Notes on a nanobody against an NTF2-like protein

The target is a nuclear transport factor 2 (NTF2) family protein, and the sequence shown may be one domain of it. Proteins of this family typically fold as a curved sheet partly wrapped by helices.

Target sequence: MAEHDLAVRDLLAKQAITEVIYTYCRALDRMDRDLALSVWHPGGTADYPPMFTGTGAGFVDWVWKAHEALTSHSHQITNILVRVGEDGTTAVSESYVTVVLRGPGADDSAVAEITARGRYVDRWSLRDGRWAVDARRHILDMQTVQMHPRELADTVPPEDSGRRDTDDPSYAVFRL

The site combines a helical stretch (W62, K65, A66, H67, E68), the loop residues A69 and L70 just after it, and strand residues including M51, L101, G103, A112, I114, L140 and Q143. The loop residues P104, G105 and A106 lie at one edge. Much of this surface is greasy, with polar and charged groups around it.

The binder is a nanobody, a single antibody domain that makes most of its contacts through three loops, CDR1 to CDR3. Residues are numbered sequentially along each chain as shown, not by an antibody scheme.

Starting binder: EVQLVESGGGLVQAGGSLRLSCVASGIKLSNLGLAWYRQPPGNERDWVATIAGKKKLYADSVKGRFTVSRDNAKNTLYLQMNSLEPEDTATYYCWDLAHRIWGQGTLVTVSS

Predicted complex (target, then binder):
């Protein structure tokens, strides 16, 4: 009984935390600032050396400006490990992220692309029924920068592609 | 050794002009996500301008006064700052997103 109840509690916490990690990726890929801010508790921290150290809100402001000139974002999460504290109100996690960023090349004939593989090491707490990040550390494992000819990089018409804003078709689906 | 080195900072009267340079060594400046940031005394680092390909973006506070540009032959990023105001006083940093590297900074002081 008591062990079953603790196992269910921890499973629900792990699922909630996993969805917040995915929500971060959605938020950045769609440039959804309010959604990105919701990932952190107020006063929560973000440590993305060497590019940023500060609050989660400060990081969102920073990354919005750093990514404004880009044309495409894709953040994908795998290999999620979550450990819930004994009282069920704190947790830690490690997740793997693959990030592909695209933007303008040297001229209109080229597309620049960054592929980065890293990890998010996060501390969490449950406050007022909500799991959110108290502290995030980003660890970069590897990165490649490539230049692609435009005719080879974007073979799908723009009208058939996803959007980097909140007009993306996924938002209509999420309006229940 | 890979580094970005800013120069051109200094003391200038309000209304004056400065040109900052950021020279890269050990890498070629990327075409993606080159930017200038500034950190006023006692404050967080604020975005100033970005150049990516032919696209140039500016913070509202510097639009019409500052111009970002680059010279690929000299592997250098520039910031032309005109009509300087005391609020522009800060340490100015260049940033290369593709290489994830900051410069060491150059101090700009605008006297009233």
């Amino acid at each position: 009984m008591a062990e079953h109840d603790l196992a269910v509690r921890d499973l629900l916490a792990k699922q909630a935390i996993t969805e917040v990690i995915y929500t971060y990726c959605r938020a950045l890929d769609r440039m959804d600032r309010d959604l990105a801010l919701s990932v952190w508790h107020p006063g929560g921290t973000a440590d993305y050396p060497p590019m940023f150290t500060g609050t989660g809100a400060g990081f969102v402001d920073w990354v919005w400006k750093a990514h404004e000139a880009l044309t495409s974002h894709s953040h994908q999460i795998t290999n999620i490990l979550v450990r819930v504290g004994e009282d069920g109100t704190t947790a830690v996690s490690e997740s793997y992220v693959t990030v592909v960023l695209r933007g303008p090349g040297a001229d209109d004939s080229a597309v620049a692309e960054i592929t980065a593989r890293g990890r998010y090491v996060d501390r969490w707490s449950l406050r007022d029924g909500r799991w959110a990040v108290d502290a995030r550390r980003h660890i970069l494992d590897m990165q490649t920068v490539q230049m692609h000819p435009r005719e080879l990089a974007d073979t799908v018409p723009p009208e058939d592609s996803g959007r980097r804003d909140t007009d993306d078709p996924s938002y209509a689906v999420f309006r229940l | 050794e890979v580094q970005l080195v800013e120069s051109g900072g200094g003391l200038v009267q309000a209304g004056g002009s400065l040109r900052l340079s950021c020279v890269a060594s050990g890498i070629k400046l990327s075409n993606l996500g080159l930017a200038w940031y500034r950190q006023p005394p006692g404050n967080e680092r604020d975005w100033v301008a970005t150049i990516a390909g032919k696209k140039k973006l500016y913070a509202d506070s510097v639009k019409g006064r500052f111009t970002v540009s680059r010279d690929n032959a000299k592997n250098t990023l520039y910031l032309q700052m005109n009509s300087l105001e005391p609020e522009d006083t800060a340490t100015y940093y260049c940033w290369d997103l593709a290489h994830r590297i900051w410069g060491q900074g150059t101090l700009v002081t605008v006297s009233s």

At the start, the binder's L32 in CDR1 sits against the target's L70, G103, A112 and I114. In CDR2, A52 meets P104 and L57 lies on E68 and A69. In CDR3, W95 covers M51 and W62, L97 touches I114, the backbone of A98 hydrogen-bonds to Q143, and R100 also hydrogen-bonds to Q143. The framework adds Y37 against W62, W47 against K65, and W102, which hydrogen-bonds to the backbone of P50.

All structures and outcomes here are computed from models and interface scores; none is a laboratory measurement.

The first round makes the substitution G53V in CDR2. It is predicted to bind far more weakly, so the starting design remains the incumbent. G53 has only slight contact with the target's P104 and G105, and the model gives V53 no reliable placement. Valine puts a bulky side chain where there was none, and this edge of the site may have little room for it.

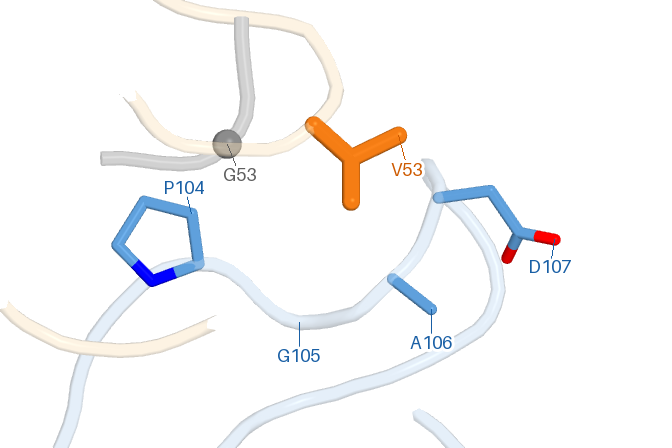
Close-up of G53V, with the old side chain in gray, the new one in orange and the target's P104, G105, A106 and D107 in blue. Dashes in these pictures mark polar contacts in a single prediction; only those that persist from model to model count as bonds in the text.

The next round makes two substitutions in CDR1, L32F and G33Q. Together they are expected to enhance affinity by a large margin, and both are carried forward in a new incumbent. F32 keeps L70, A112 and I114, gains L101 and R102, and gives up G103. Q33 supplies a side-chain hydrogen bond to the backbone of A66, where G33 had no steady contact. An aromatic ring on a greasy patch and a new polar contact are both plausible gains, but the pair does not show which matters more. Elsewhere, L97 loosens from I114 and W102 leaves W62.

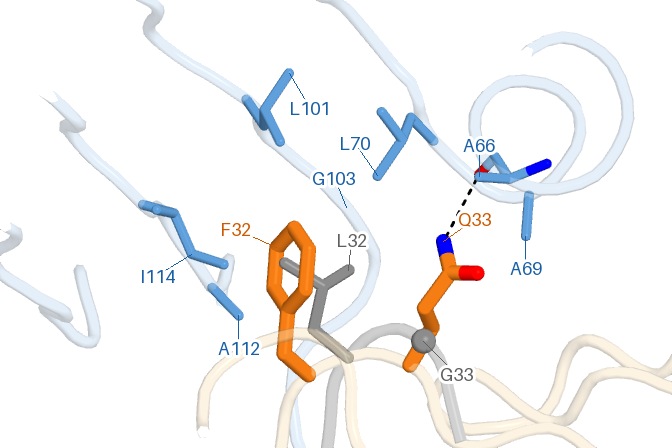
Close-up of L32F and G33Q, with the target's A66, A69, L70, L101, G103, A112 and I114.

Now F32L returns position 32 to leucine while Q33 stays. The change is predicted to diminish binding severely, and the incumbent stands. L32 still reaches G103, A112 and I114 but loses L70, L101 and R102. With Q33 present in both designs, the drop belongs to position 32 alone, and the likely reason is the loss of the broad aromatic ring.

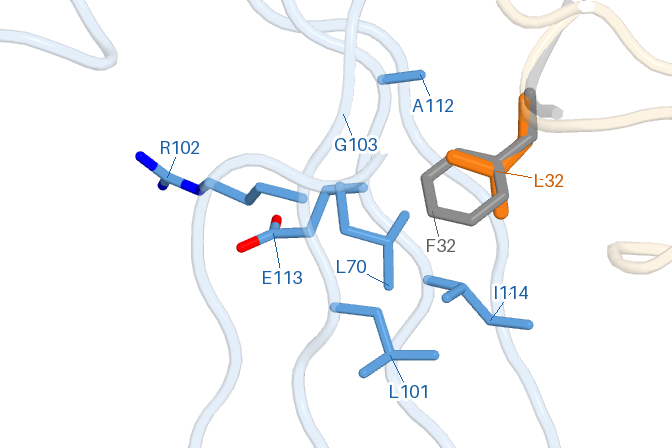
Close-up of F32L, with the target's L70, L101, R102, G103, A112, E113 and I114.

Another round pairs G53F in CDR2 with W95V in CDR3. The double substitution is expected to reduce affinity greatly and is not kept. Neither new side chain is placed reliably. W95 had covered M51 and W62, and valine is much smaller and not aromatic, while F53 brings bulk to the edge near P104 and G105. Either could be costly, and the round cannot separate them.

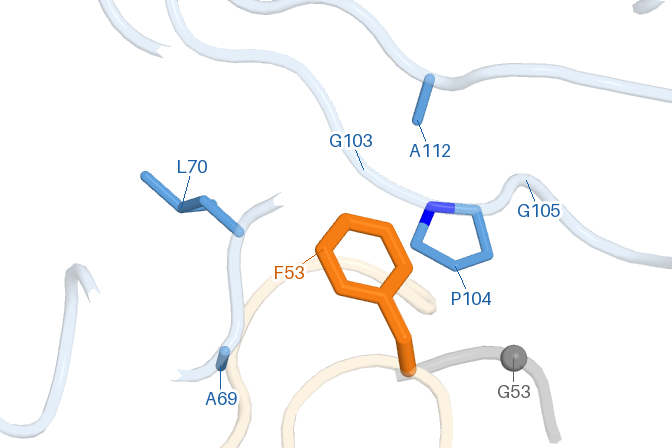
Close-up of G53F, with the target's A69, L70, G103, P104, G105 and A112.

F32V in CDR1 and L97D in CDR3 are then tried together. This design is predicted to bind far more weakly, and the incumbent holds. F32 had rested on L70, L101, R102, A112 and I114, while L97 only grazed I114; neither replacement has a dependable position. V32 lacks the ring, and D97 brings a negative charge towards a greasy area, so both may contribute.

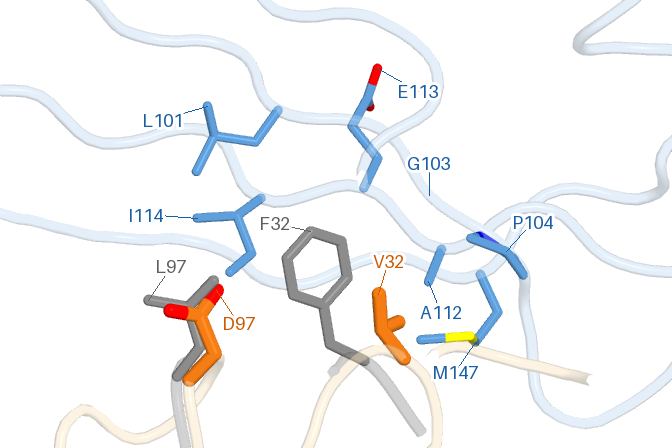
Close-up of F32V and L97D, laid onto the earlier design's pose, with the target's L101, G103, P104, A112, E113, I114 and M147.

L97F changes the same CDR3 position to phenylalanine. It is predicted to boost binding, by a clear but smaller step than the CDR1 pair, and F97 joins F32 and Q33 in the new incumbent. Where L97 had little hold, F97 lies against A66, H67, L101 and I114. The larger aromatic side chain probably covers more of the greasy surface. In exchange, F32 gives up L101 and Y37 loses a hydrogen bond to W62.

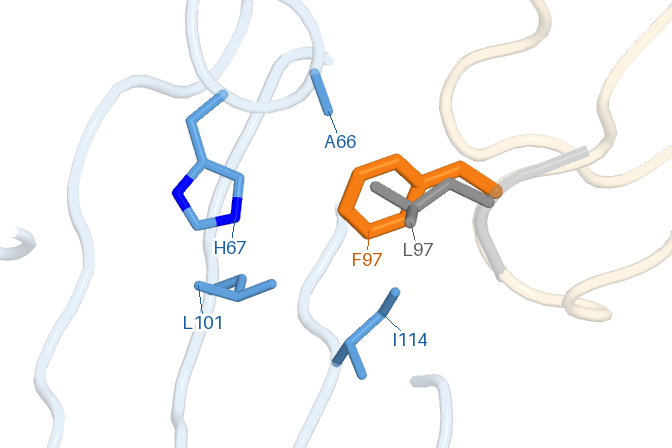
Close-up of L97F, with the target's A66, H67, L101 and I114.

The following round combines F32M in CDR1 with L57W in CDR2. The pair is predicted to bind far more weakly and is dropped. M32 actually touches more residues than F32 did, adding L101, R102 and G103 to L70, A112 and I114. W57 keeps A69 but loses E68, and F97 moves off H67. Y37 regains its hydrogen bond to W62 and R100 reaches M51, so the contact list alone does not explain so large a fall. Loss of the aromatic ring at 32 is one possible cause.

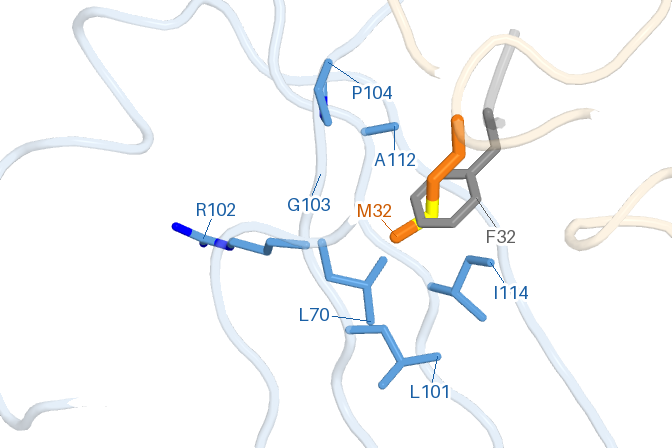
Close-up of F32M, with the target's L70, L101, R102, G103, P104, A112 and I114.

Q33L and L57K come next, one in CDR1 and one in CDR2. Together they are expected to reduce affinity, plainly though not drastically, and the incumbent is unchanged. L33 meets L70 but cannot make the side-chain hydrogen bond that Q33 made to the backbone of A66. K57 has only a faint contact with E68, despite the opposite charges, and loses A69. F97 also leaves A66, while W95 gains P50 and W102 gains M51. The lost hydrogen bond may matter, but the two substitutions cannot be told apart.

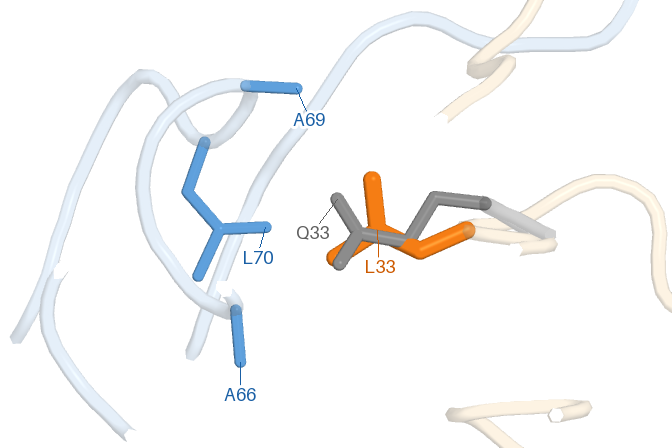
Close-up of Q33L, with the target's A66, A69 and L70.

Q33I is now paired with G53F. The result is predicted to bind much more weakly and is set aside. Neither I33 nor F53 settles into a trustworthy position. Isoleucine cannot replace glutamine's hydrogen bond to A66, and F53 again adds bulk beside P104, G105 and A106, so the blame may be shared.

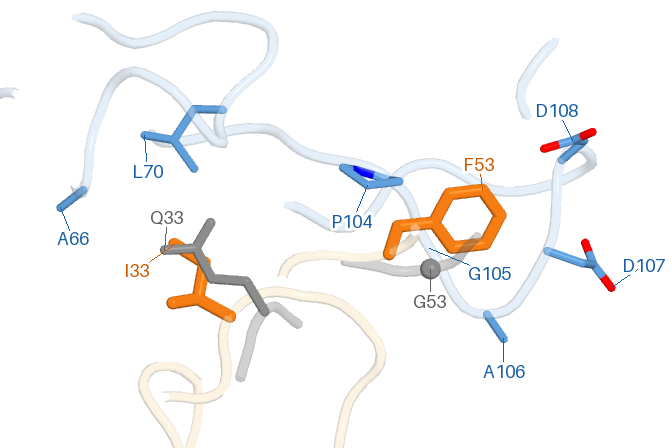
Close-up of Q33I and G53F, with the target's A66, L70, P104, G105, A106, D107 and D108.

G53N tests a smaller, polar side chain at the same CDR2 position. Binding is predicted to diminish sharply, and G53 stays. N53 finds no steady partner on the target, and the whole binder shifts in the model. Since this substitution stands alone, position 53 is responsible; perhaps even a modest side chain is unwelcome there, though the contacts do not say exactly why.

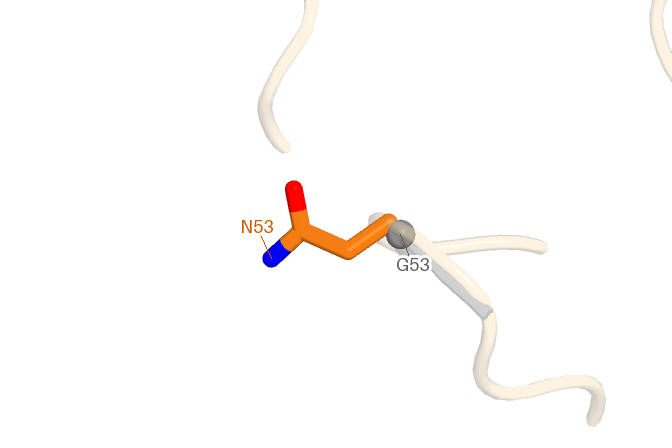
Close-up of G53N, with the old binder laid onto the new pose and no target residue close enough to be drawn.

L57F places an aromatic ring in CDR2. It is predicted to bind more weakly, and the incumbent keeps L57. F57 holds E68 and A69 and even adds K65, and W95 gains P50. Yet F97 loses both A66 and H67, so the local gain may be paid for in CDR3.

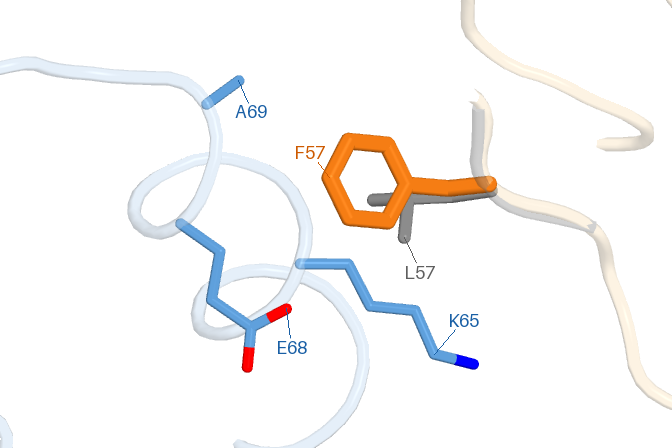
Close-up of L57F, with the old binder laid onto the new pose and the target's K65, E68 and A69.

F97I goes back to CDR3 with an aliphatic side chain. It is expected to reduce affinity by a large margin, and F97 remains. I97 loses A66, H67, L101 and I114 and merely brushes Q143. F32 regains L101 and R100 gains M51, but that does not make up for it in the prediction. The smaller, non-aromatic side chain probably leaves much of the patch uncovered.

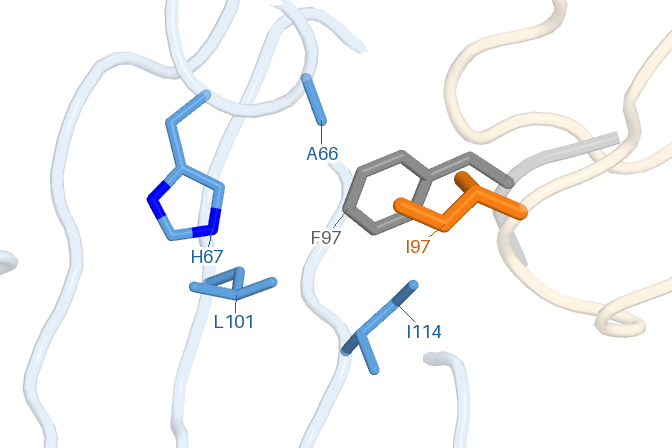
Close-up of F97I, with the target's A66, H67, L101 and I114.

T50Q lengthens a polar side chain at the start of CDR2. The design is predicted to bind more weakly and does not advance. T50 had only slight contact with A69, whereas Q50 makes a side-chain hydrogen bond to the backbone of K65. Y37 also regains its hydrogen bond to W62, and W95 gains P50. The one listed loss is F97's contact with A66, which may be part of the cost but hardly settles the matter.

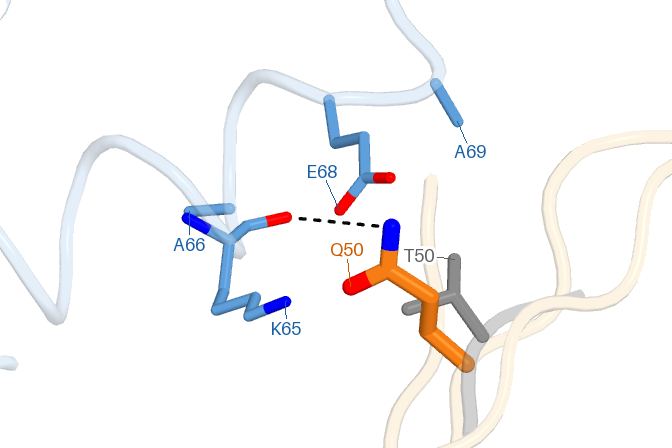
Close-up of T50Q, with the target's K65, A66, E68 and A69.

F32T in CDR1 and A52I in CDR2 are made together. They are predicted to weaken binding greatly, and neither is kept. F32 had covered L70, A112 and I114, and A52 had sat on P104; both replacements lack a reliable placement. Threonine is small and partly polar, a likely poor substitute for a ring on a greasy patch, but I52 may also do harm.

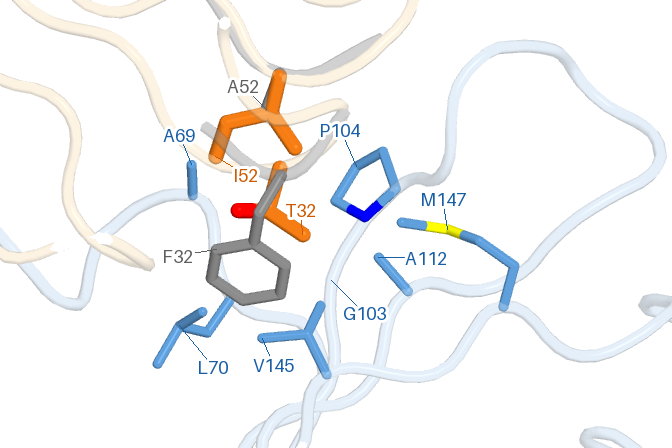
Close-up of F32T and A52I, laid onto the earlier design's pose, with the target's A69, L70, G103, P104, A112, V145 and M147.

L57W now stands by itself in CDR2. It is expected to reduce affinity, though not drastically, and L57 stays in place. W57 keeps A69 but loses E68, and F97 loses H67 while W95 gains P50. The larger ring seems to fit less well than leucine. Because this drop is milder than that of the earlier pair with F32M, M32 probably added much of the harm there.

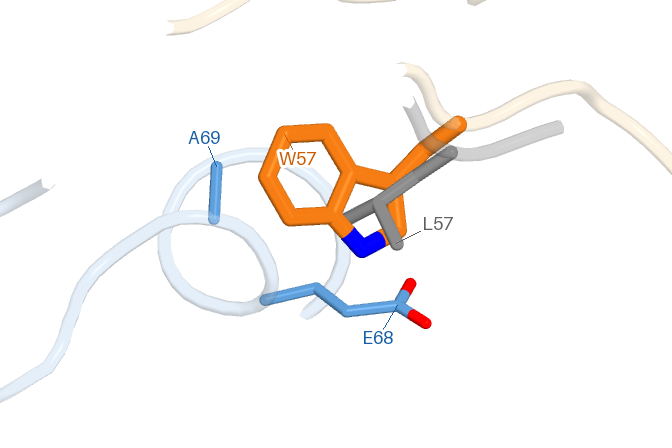
Close-up of L57W, with the target's E68 and A69.

The incumbent is therefore the best design overall. It carries L32F, G33Q and L97F, and is predicted to bind far more tightly than the start, through an interface modelled with moderate confidence.

Best design: EVQLVESGGGLVQAGGSLRLSCVASGIKLSNFQLAWYRQPPGNERDWVATIAGKKKLYADSVKGRFTVSRDNAKNTLYLQMNSLEPEDTATYYCWDFAHRIWGQGTLVTVSS

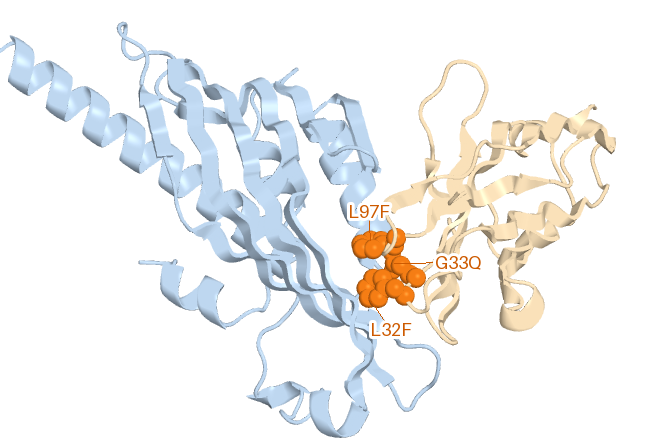
The whole final complex, with the target in pale blue, the binder in pale orange and the side chains that differ from the start as orange spheres.

What does this target want from a binder? The predictions favor an aromatic residue at 32, over L70, A112 and I114. Leucine alone is much worse there, and valine, methionine and threonine all appear in weaker designs, though each with a partner. They also favor phenylalanine at 97, against A66, H67, L101 and I114: leucine is weaker, isoleucine far weaker, and aspartate fell in a pair.

Position 33 seems to suit a side chain that can hydrogen-bond to the backbone of A66. That lesson is tentative, since glutamine arrived with F32 and its greasy replacements were tested only in pairs. At 57, leucine on E68 and A69 is preferred to phenylalanine or tryptophan; lysine was tried only alongside Q33L. T50 is better left alone than changed to glutamine, even for an extra hydrogen bond.

The clearest thing to avoid is a side chain at 53, near P104 and G105. Valine and asparagine each fail alone in the predictions, and phenylalanine appears in two poor pairs. W95 on M51 and W62, and A52 on P104, look worth keeping, but their replacements were never tested alone. The wider lesson is that new contacts do not guarantee a better prediction: several substitutions gained a neighbor or a hydrogen bond while F97 lost part of its hold.